Mutations in a minibinder against a SET domain-containing protein

The target is a SET domain-containing protein from Euteleostomi: MALPQGTYETLDDIPAHVWKGLPNSMKLGPSAVNPNRIGVWASRLIPKGKRFGPFVGERKKRSQVTSNVYMWEVYFPASGWMCVDATDPMKGNWLRYVNWARSSQEQNLFPLEINRAIYYKVLRWKPRFKKNKNPHCCIIS

The starting minibinder is: DMEGLSEDERQLRIYARNMGRAQGVDLTLADIKSLAAMAMSDPEAKDLGEKMLKLYDYFQEFARQ

Predicted complex (target, then binder):
């Protein structure tokens, strides 16, 4: 099934534990890629190579997952491919709000698997201020 | 089949698995290695993240054509 049209996320819908786990260098606000959703914004320069994580979610088989928007597949030797699924905001951390890139040009974070968990590593950070003179939207794919 | 892979190969497989899910495509390791070999012919690629980024870019460019 496609994502619900107008998957509306608001700041009021963000669970308290997500706010508490948010690094002080990050803010949540309307996404640069999809204005109906929340995105993650860096409030200051984040150096290339900085690593955030792990991506928190429920471990499920792919057949048990209802959306591929908030999940990562990871390989476990005994179980095979599994999903770390954060479709339920109560079961994820702030990284679930990092949006998917529409193109490689938008991407500034890269996923890395470390010890069966996904971390987000900064690929390139353009500290230049554009129309949004403060932070850049964090985008991964 | 992931056992015995180098760290770079393992990361590329995981990356490609996640990159292909929206299209229902599950790229094989051979497919990934072929594309990675093309990207890795660039001597400027230095770490795993940079190599995987180039591979990701190749996938996005070719998949759109």
């Amino acid at each position: 099934m496609a994502l619900p049209q107008g998957t509306y996320e608001t700041l009021d819908d963000i669970p308290a534990h997500v706010w508490k786990g948010l690094p002080n260098s990050m803010k949540l606000g309307p996404s640069a890629v999809n204005p109906n959703r929340i995105g993650v914004w860096a409030s200051r320069l984040i150096p290339k190579g900085k690593r955030f994580g792990p991506f928190v979610g429920e471990r499920k088989k792919r057949s048990q997952v209802t959306s591929n928007v908030y999940m990562w597949e990871v390989y476990f030797p005994a179980s095979g491919w599994m999903c770390v699924d954060a479709t339920d905001p109560m079961k994820g951390n702030w990284l679930r709000y990092v949006n998917w890139a529409r193109s490689s040009q938008e991407q500034n974070l890269f996923p890395l698997e470390i010890n069966r968990a996904i971390y987000y590593k900064v690929l390139r950070w353009k500290p230049r201020f554009k129309k949004n003179k403060n932070p850049h939207c964090c985008i991964i794919s | 089949d992931m056992e015995g892979l180098s760290e770079d190969e393992r990361q590329l497989r995981i990356y490609a698995r996640n990159m292909g899910r929206a299209q229902g495509v599950d790229l094989t390791l051979a497919d990934i290695k072929s594309l990675a070999a093309m990207a890795m012919s660039d001597p400027e690629a230095k770490d795993l993240g940079e190599k995987m980024l180039k591979l990701y870019d190749y996938f996005q460019e070719f998949a759109r054509q």

All structures and changes in binding described here come from computation, not measurement.

The first variant, N18I + L48A, is predicted to bind worse than its parent, the starting design. Binder N18, in helix 1, rests against target W72 and E73 and hydrogen bonds to the E73 backbone, while L48, in helix 3, has no stable contact. Isoleucine's side chain cannot make that bond, a plausible cause, though the variant cannot be placed reliably on the target.

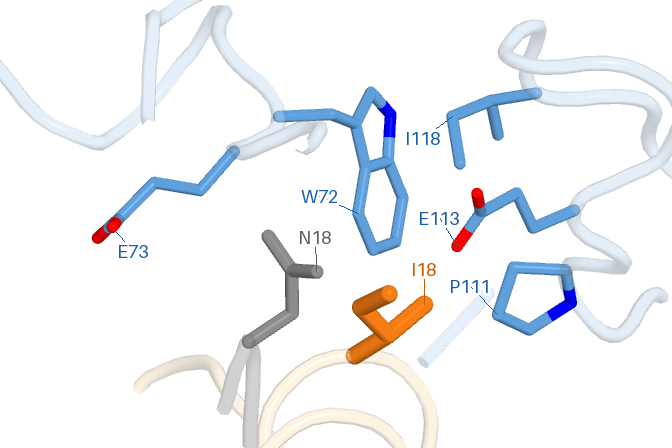
N18I near target W72 and E73, with the old side chain gray, the new one orange and target residues blue. The close-ups each come from a single predicted structure, whose polar contacts are dashed; the text counts only contacts that most of the models share.

R10Y + Q11H + Y15F is also predicted to bind worse. In the parent's helix 1, R10 forms a salt bridge with target E113, Q11 hydrogen bonds to that residue's backbone, and Y15 lies against target F110 and P111. Tyrosine removes the bridging charge, but the new complex is uncertain and no single mutation can be blamed.

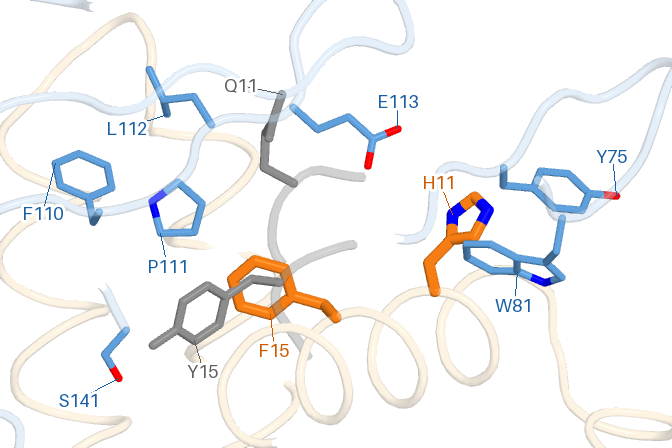
Y15F and Q11H beside target F110, P111, L112 and E113.

Y15T + N18I lowers predicted binding and leaves the binder's position unresolved. Threonine is probably too short to cover target F110 and P111 as tyrosine does, and isoleucine again gives up the bond to target E73.

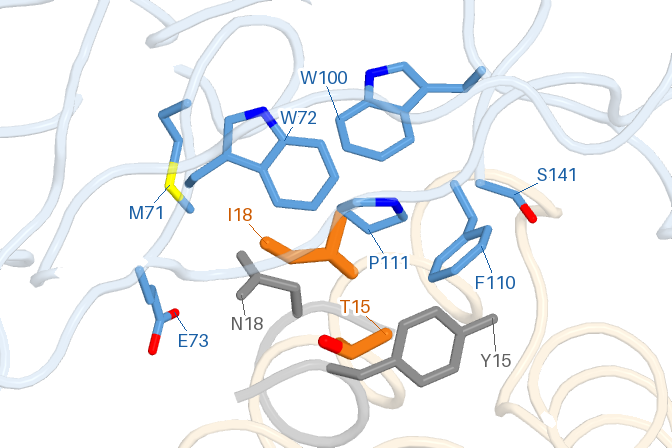
N18I and Y15T with target W72, E73, F110 and P111.

With N18Q + E50Q, the binder is predicted to bind worse. Its E50, in helix 3, has no lasting contact, so suspicion falls on position 18. Glutamine keeps the amide but lengthens its reach, perhaps misaligning it with the target E73 backbone. No dependable structure confirms this.

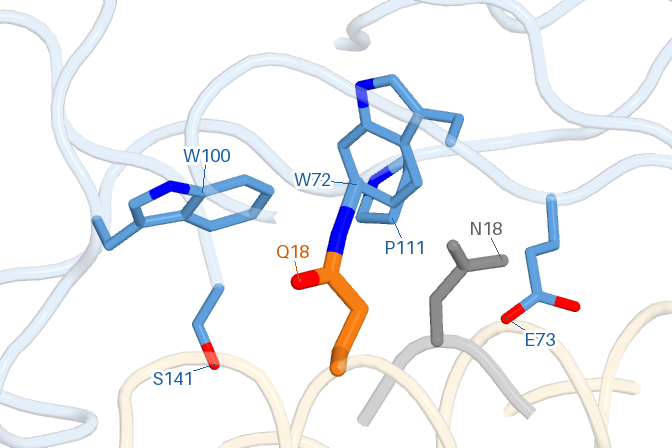
N18Q near target W72, E73 and W100.

Y15F + K33R is predicted to bind worse. Binder K33, in helix 2, does not consistently touch the target, and phenylalanine retains the ring that meets target F110 and P111. The tyrosine hydroxyl may matter, but the parent's contacts do not explain the loss, and the variant's are uncertain.

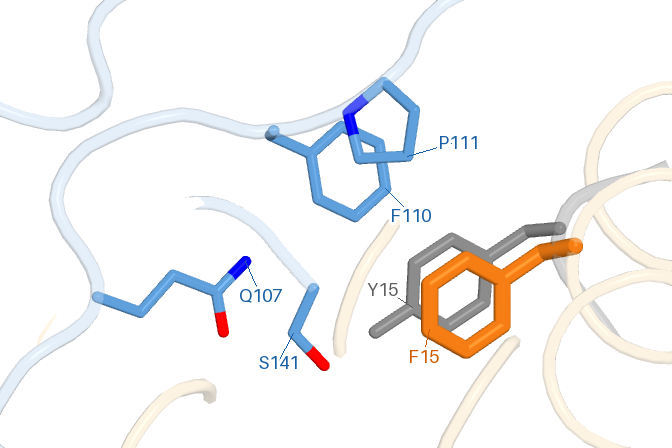
Y15F among target Q107, F110, P111 and S141.

The prediction for M2E + Y15M is again worse binding, with no well-defined complex. Binder M2, in a loop, leans on target Y75 and W81, aromatic partners that probably suit methionine better than charged glutamate. Position 15 also loses its ring, so either mutation could be responsible.

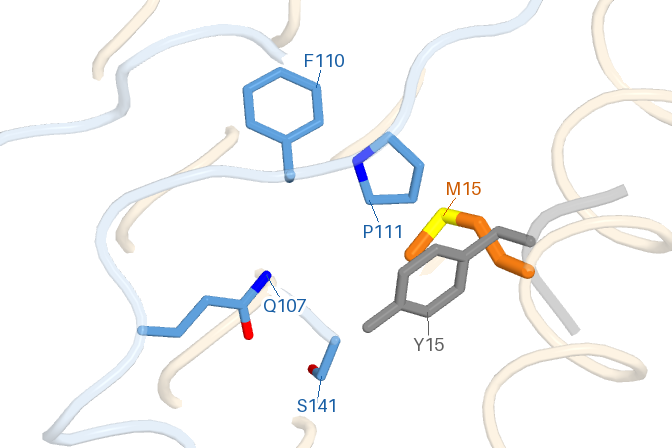
Y15M beside target Q107, F110, P111 and S141.

Q11H + G49W is predicted to bind worse. A rigid histidine may not reproduce binder Q11's bond to the target E113 backbone. Binder G49, in helix 3, only grazes target F110 and L123, and tryptophan could crowd them. Both explanations are tentative, since the variant has no reliable placement.

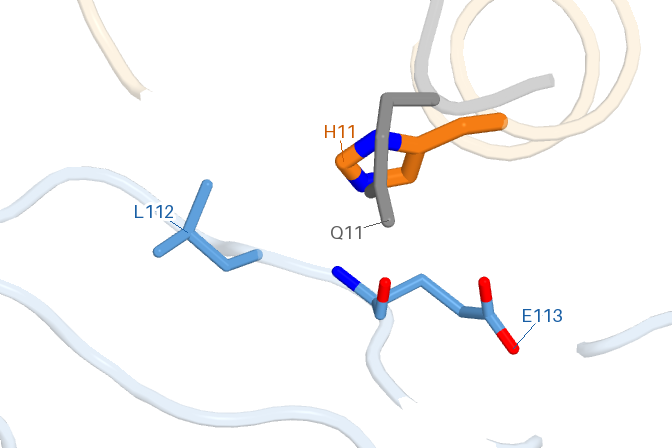
Q11H next to target L112 and E113.

R17K + Q60R is predicted to bind about as well as the parent. In helix 1, lysine keeps arginine's packing against target E73 and W81 but loses the E73 salt bridge. In helix 3, position 60 loses a faint contact with target S103, and the binder shifts. The bridge appears dispensable in this combination, which is not carried forward.

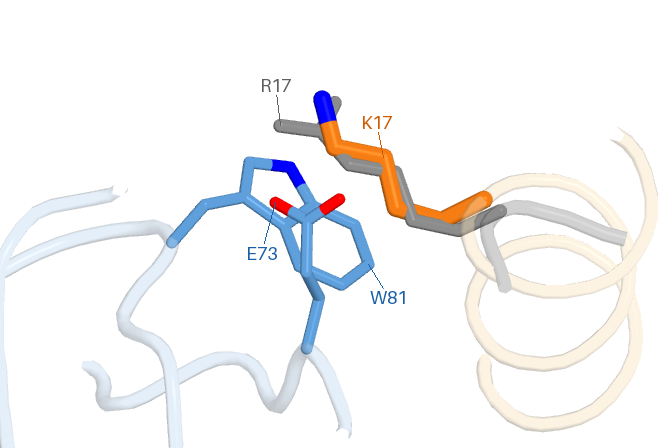
R17K against target E73 and W81.

I14F + Q60M leaves predicted binding essentially unchanged. Binder I14, in helix 1, touches target W81 and E113, whereas phenylalanine leaves W81 and spreads across W72, E73, P111, E113 and I118. The binder moves, its R21 trades packing on target W100 for a salt bridge with E73, and its M60 finds no steady partner. Broader contact brings no net gain here, and the starting design remains the parent.

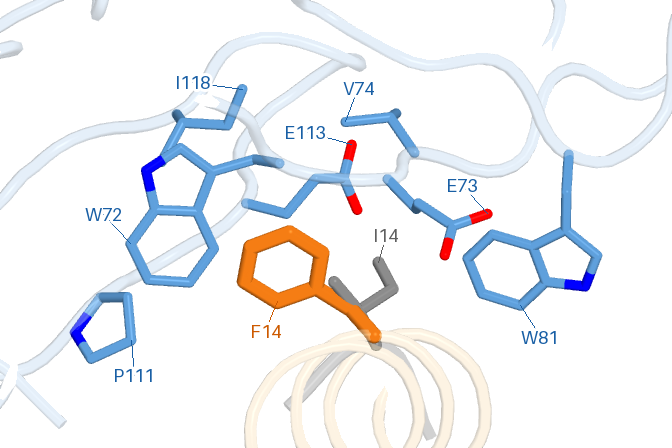
I14F among target W72, E73, W81, P111, E113 and I118.

N18W + A22H is predicted to bind worse. Both mutations enlarge helix 1 side chains, replacing the amide bonded to target E73 and an alanine with no regular contact. A lost bond or crowding could account for the result, though the new geometry is unresolved.

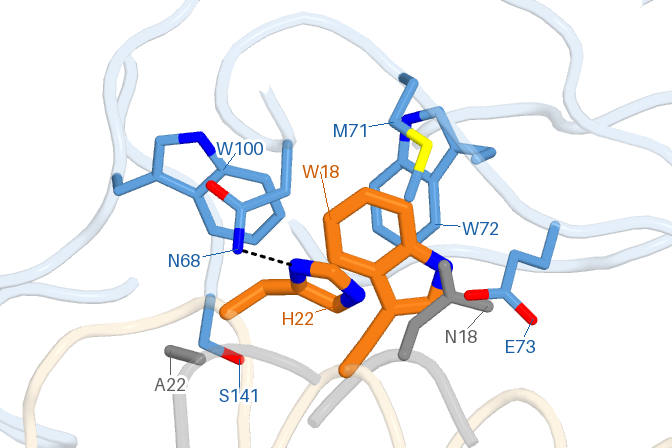
N18W and A22H near target M71, W72, E73 and W100.

I14L + L53A is predicted to bind far better and becomes the parent. Binder L14 touches target W81 and E113 just as isoleucine does, while A53, in helix 3, lightly brushes target S104 and L123 as well as the earlier Q107 and R124. The binder shifts: its R10 gains a hydrogen bond to the target E113 backbone, and its Y15 bonds to target Q107 and exchanges F110 for W72. Binder M2 loses target Y75, and binder R21 loses target W100. Different branching at 14 and less bulk at 53 may let the helices settle more favorably, but their contributions cannot be separated.

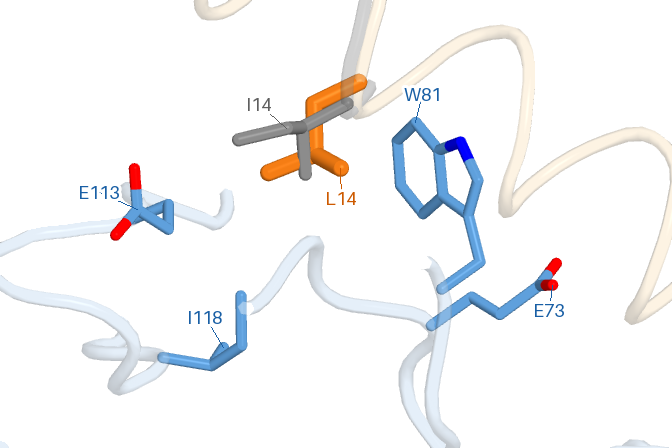
I14L with target E73, W81, E113 and I118.

Against this parent, N18V + Q60E is predicted to bind far worse. Valine cannot supply the side-chain bond to target E73. Binder Q60 now hydrogen bonds to the target R102 backbone, and glutamate, lacking a side-chain donor, may break that link too. The variant's own contacts are too uncertain to read.

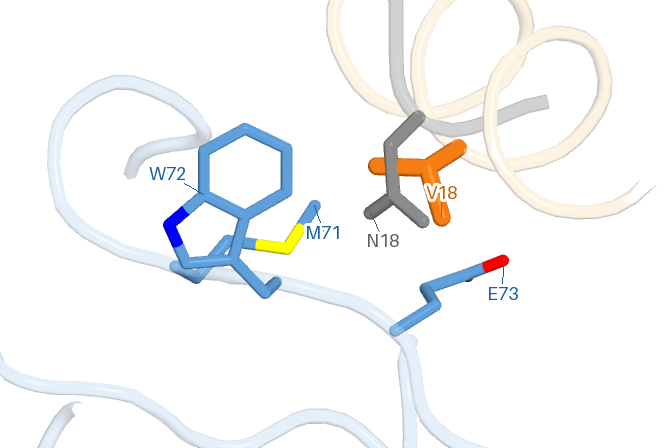
N18V beside target M71, W72 and E73.

A22F + D47Q also gives far worse predicted binding, without a trustworthy placement. In the parent, A22 now sits against target W100, and loop residue D47 forms a salt bridge with target K48. Phenylalanine may be too large for that space, and glutamine removes the charge the bridge needs.

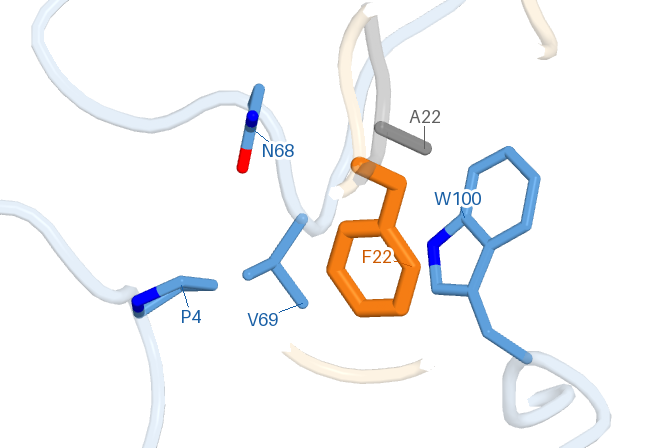
A22F near target N68, V69 and W100.

Q11N + K33R is predicted to bind better, and both mutations are carried forward. Binder N11 keeps the packing on target L112 and the bond to the E113 backbone, while R33, like the lysine, has no stable contact. Binder L14 gains target W72 and I118, and M2 regains target Y75, although R10 loses its backbone bond and Y15 leaves target W72. The shorter amide may draw helix 1 closer, but no variant tests it alone.

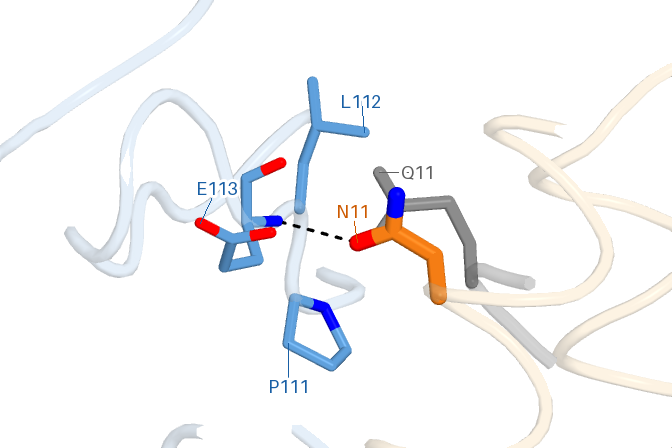
Q11N alongside target P111, L112 and E113.

N11Y + M19L is predicted to bind far worse. Tyrosine still touches target L112 but loses the E113 backbone bond. Binder M2 also comes away from target Y75 and W81, and L14 from target W72. Firmer contact between helix 1 position 19 and target W100 does not compensate, nor does the return of binder R10's backbone bond. This suggests that position 11 needs a compact hydrogen-bonding group.

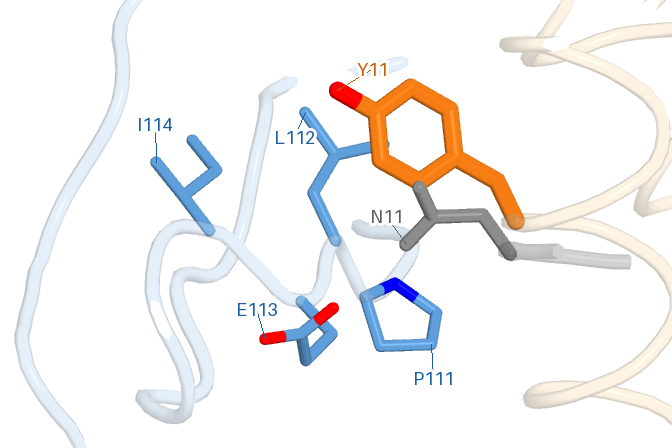
N11Y with target P111, L112, E113 and I114.

D8E + A22V + Y56M is predicted to bind better and becomes the parent. Binder position 8, in helix 1, has no steady contact before or after, and V22 keeps alanine's contact with target W100 while offering more nonpolar surface. In helix 3, M56 still meets target S103, S104 and S141 but gives up tyrosine's bonds to the backbone of A101, R102 and S103. Binder L14 gains target V74, and binder Y15 and N18 gain target W100, while R21 loses bonds to the target N68 and M71 backbones. Improved packing may outweigh the lost bonds, though the credit belongs to the mutations together.

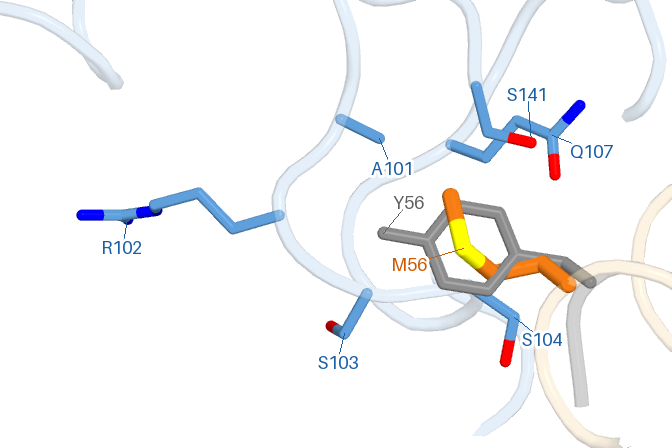
Y56M near target A101, R102, S103, S104 and S141.

The best design carries D8E + Q11N + I14L + A22V + K33R + L53A + Y56M, has a confidently modelled interface, and is predicted to bind far better than the start: DMEGLSEEERNLRLYARNMGRVQGVDLTLADIRSLAAMAMSDPEAKDLGEKMAKLMDYFQEFARQ

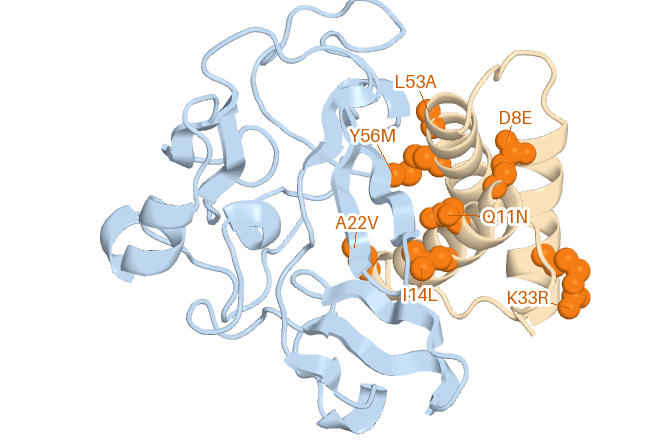
The final complex, with the target pale blue, the binder pale orange and side chains that differ from the start as orange spheres.

The predictions favor a binder whose helix 1 carries short amides that reach the target's backbone: N11 for target E113 and N18 for target E73. Between them, they favor leucine at 14 against target W72, V74, E113 and I118, and tyrosine at 15, whose ring meets target W100 and P111 and whose hydroxyl can bond to Q107 and S141. Binder M19 and a modest nonpolar residue at 22 also cover target W100.

Around this core, the modelled interface pairs opposite charges: binder R10 with target E113, binder R17 and R21 with target E73, and binder D47 with target K48, although R21 also lies near the like charge of target R62. Binder M2 covers target Y75 and W81. Helix 3, with a small residue at 53, presents nonpolar L48 and M52 to target F110 and M56 to target S103, S104 and S141, while its D57 and Q60 hydrogen bond to target S104 and the R102 backbone, respectively.

The predictions argue against replacing binder N18 or Y15, putting aromatic rings at 11, 22 or 49, and removing the charge at 47. Each caution comes from variants with several mutations, and the repeated losses at 11, 15 and 18 are the strongest evidence.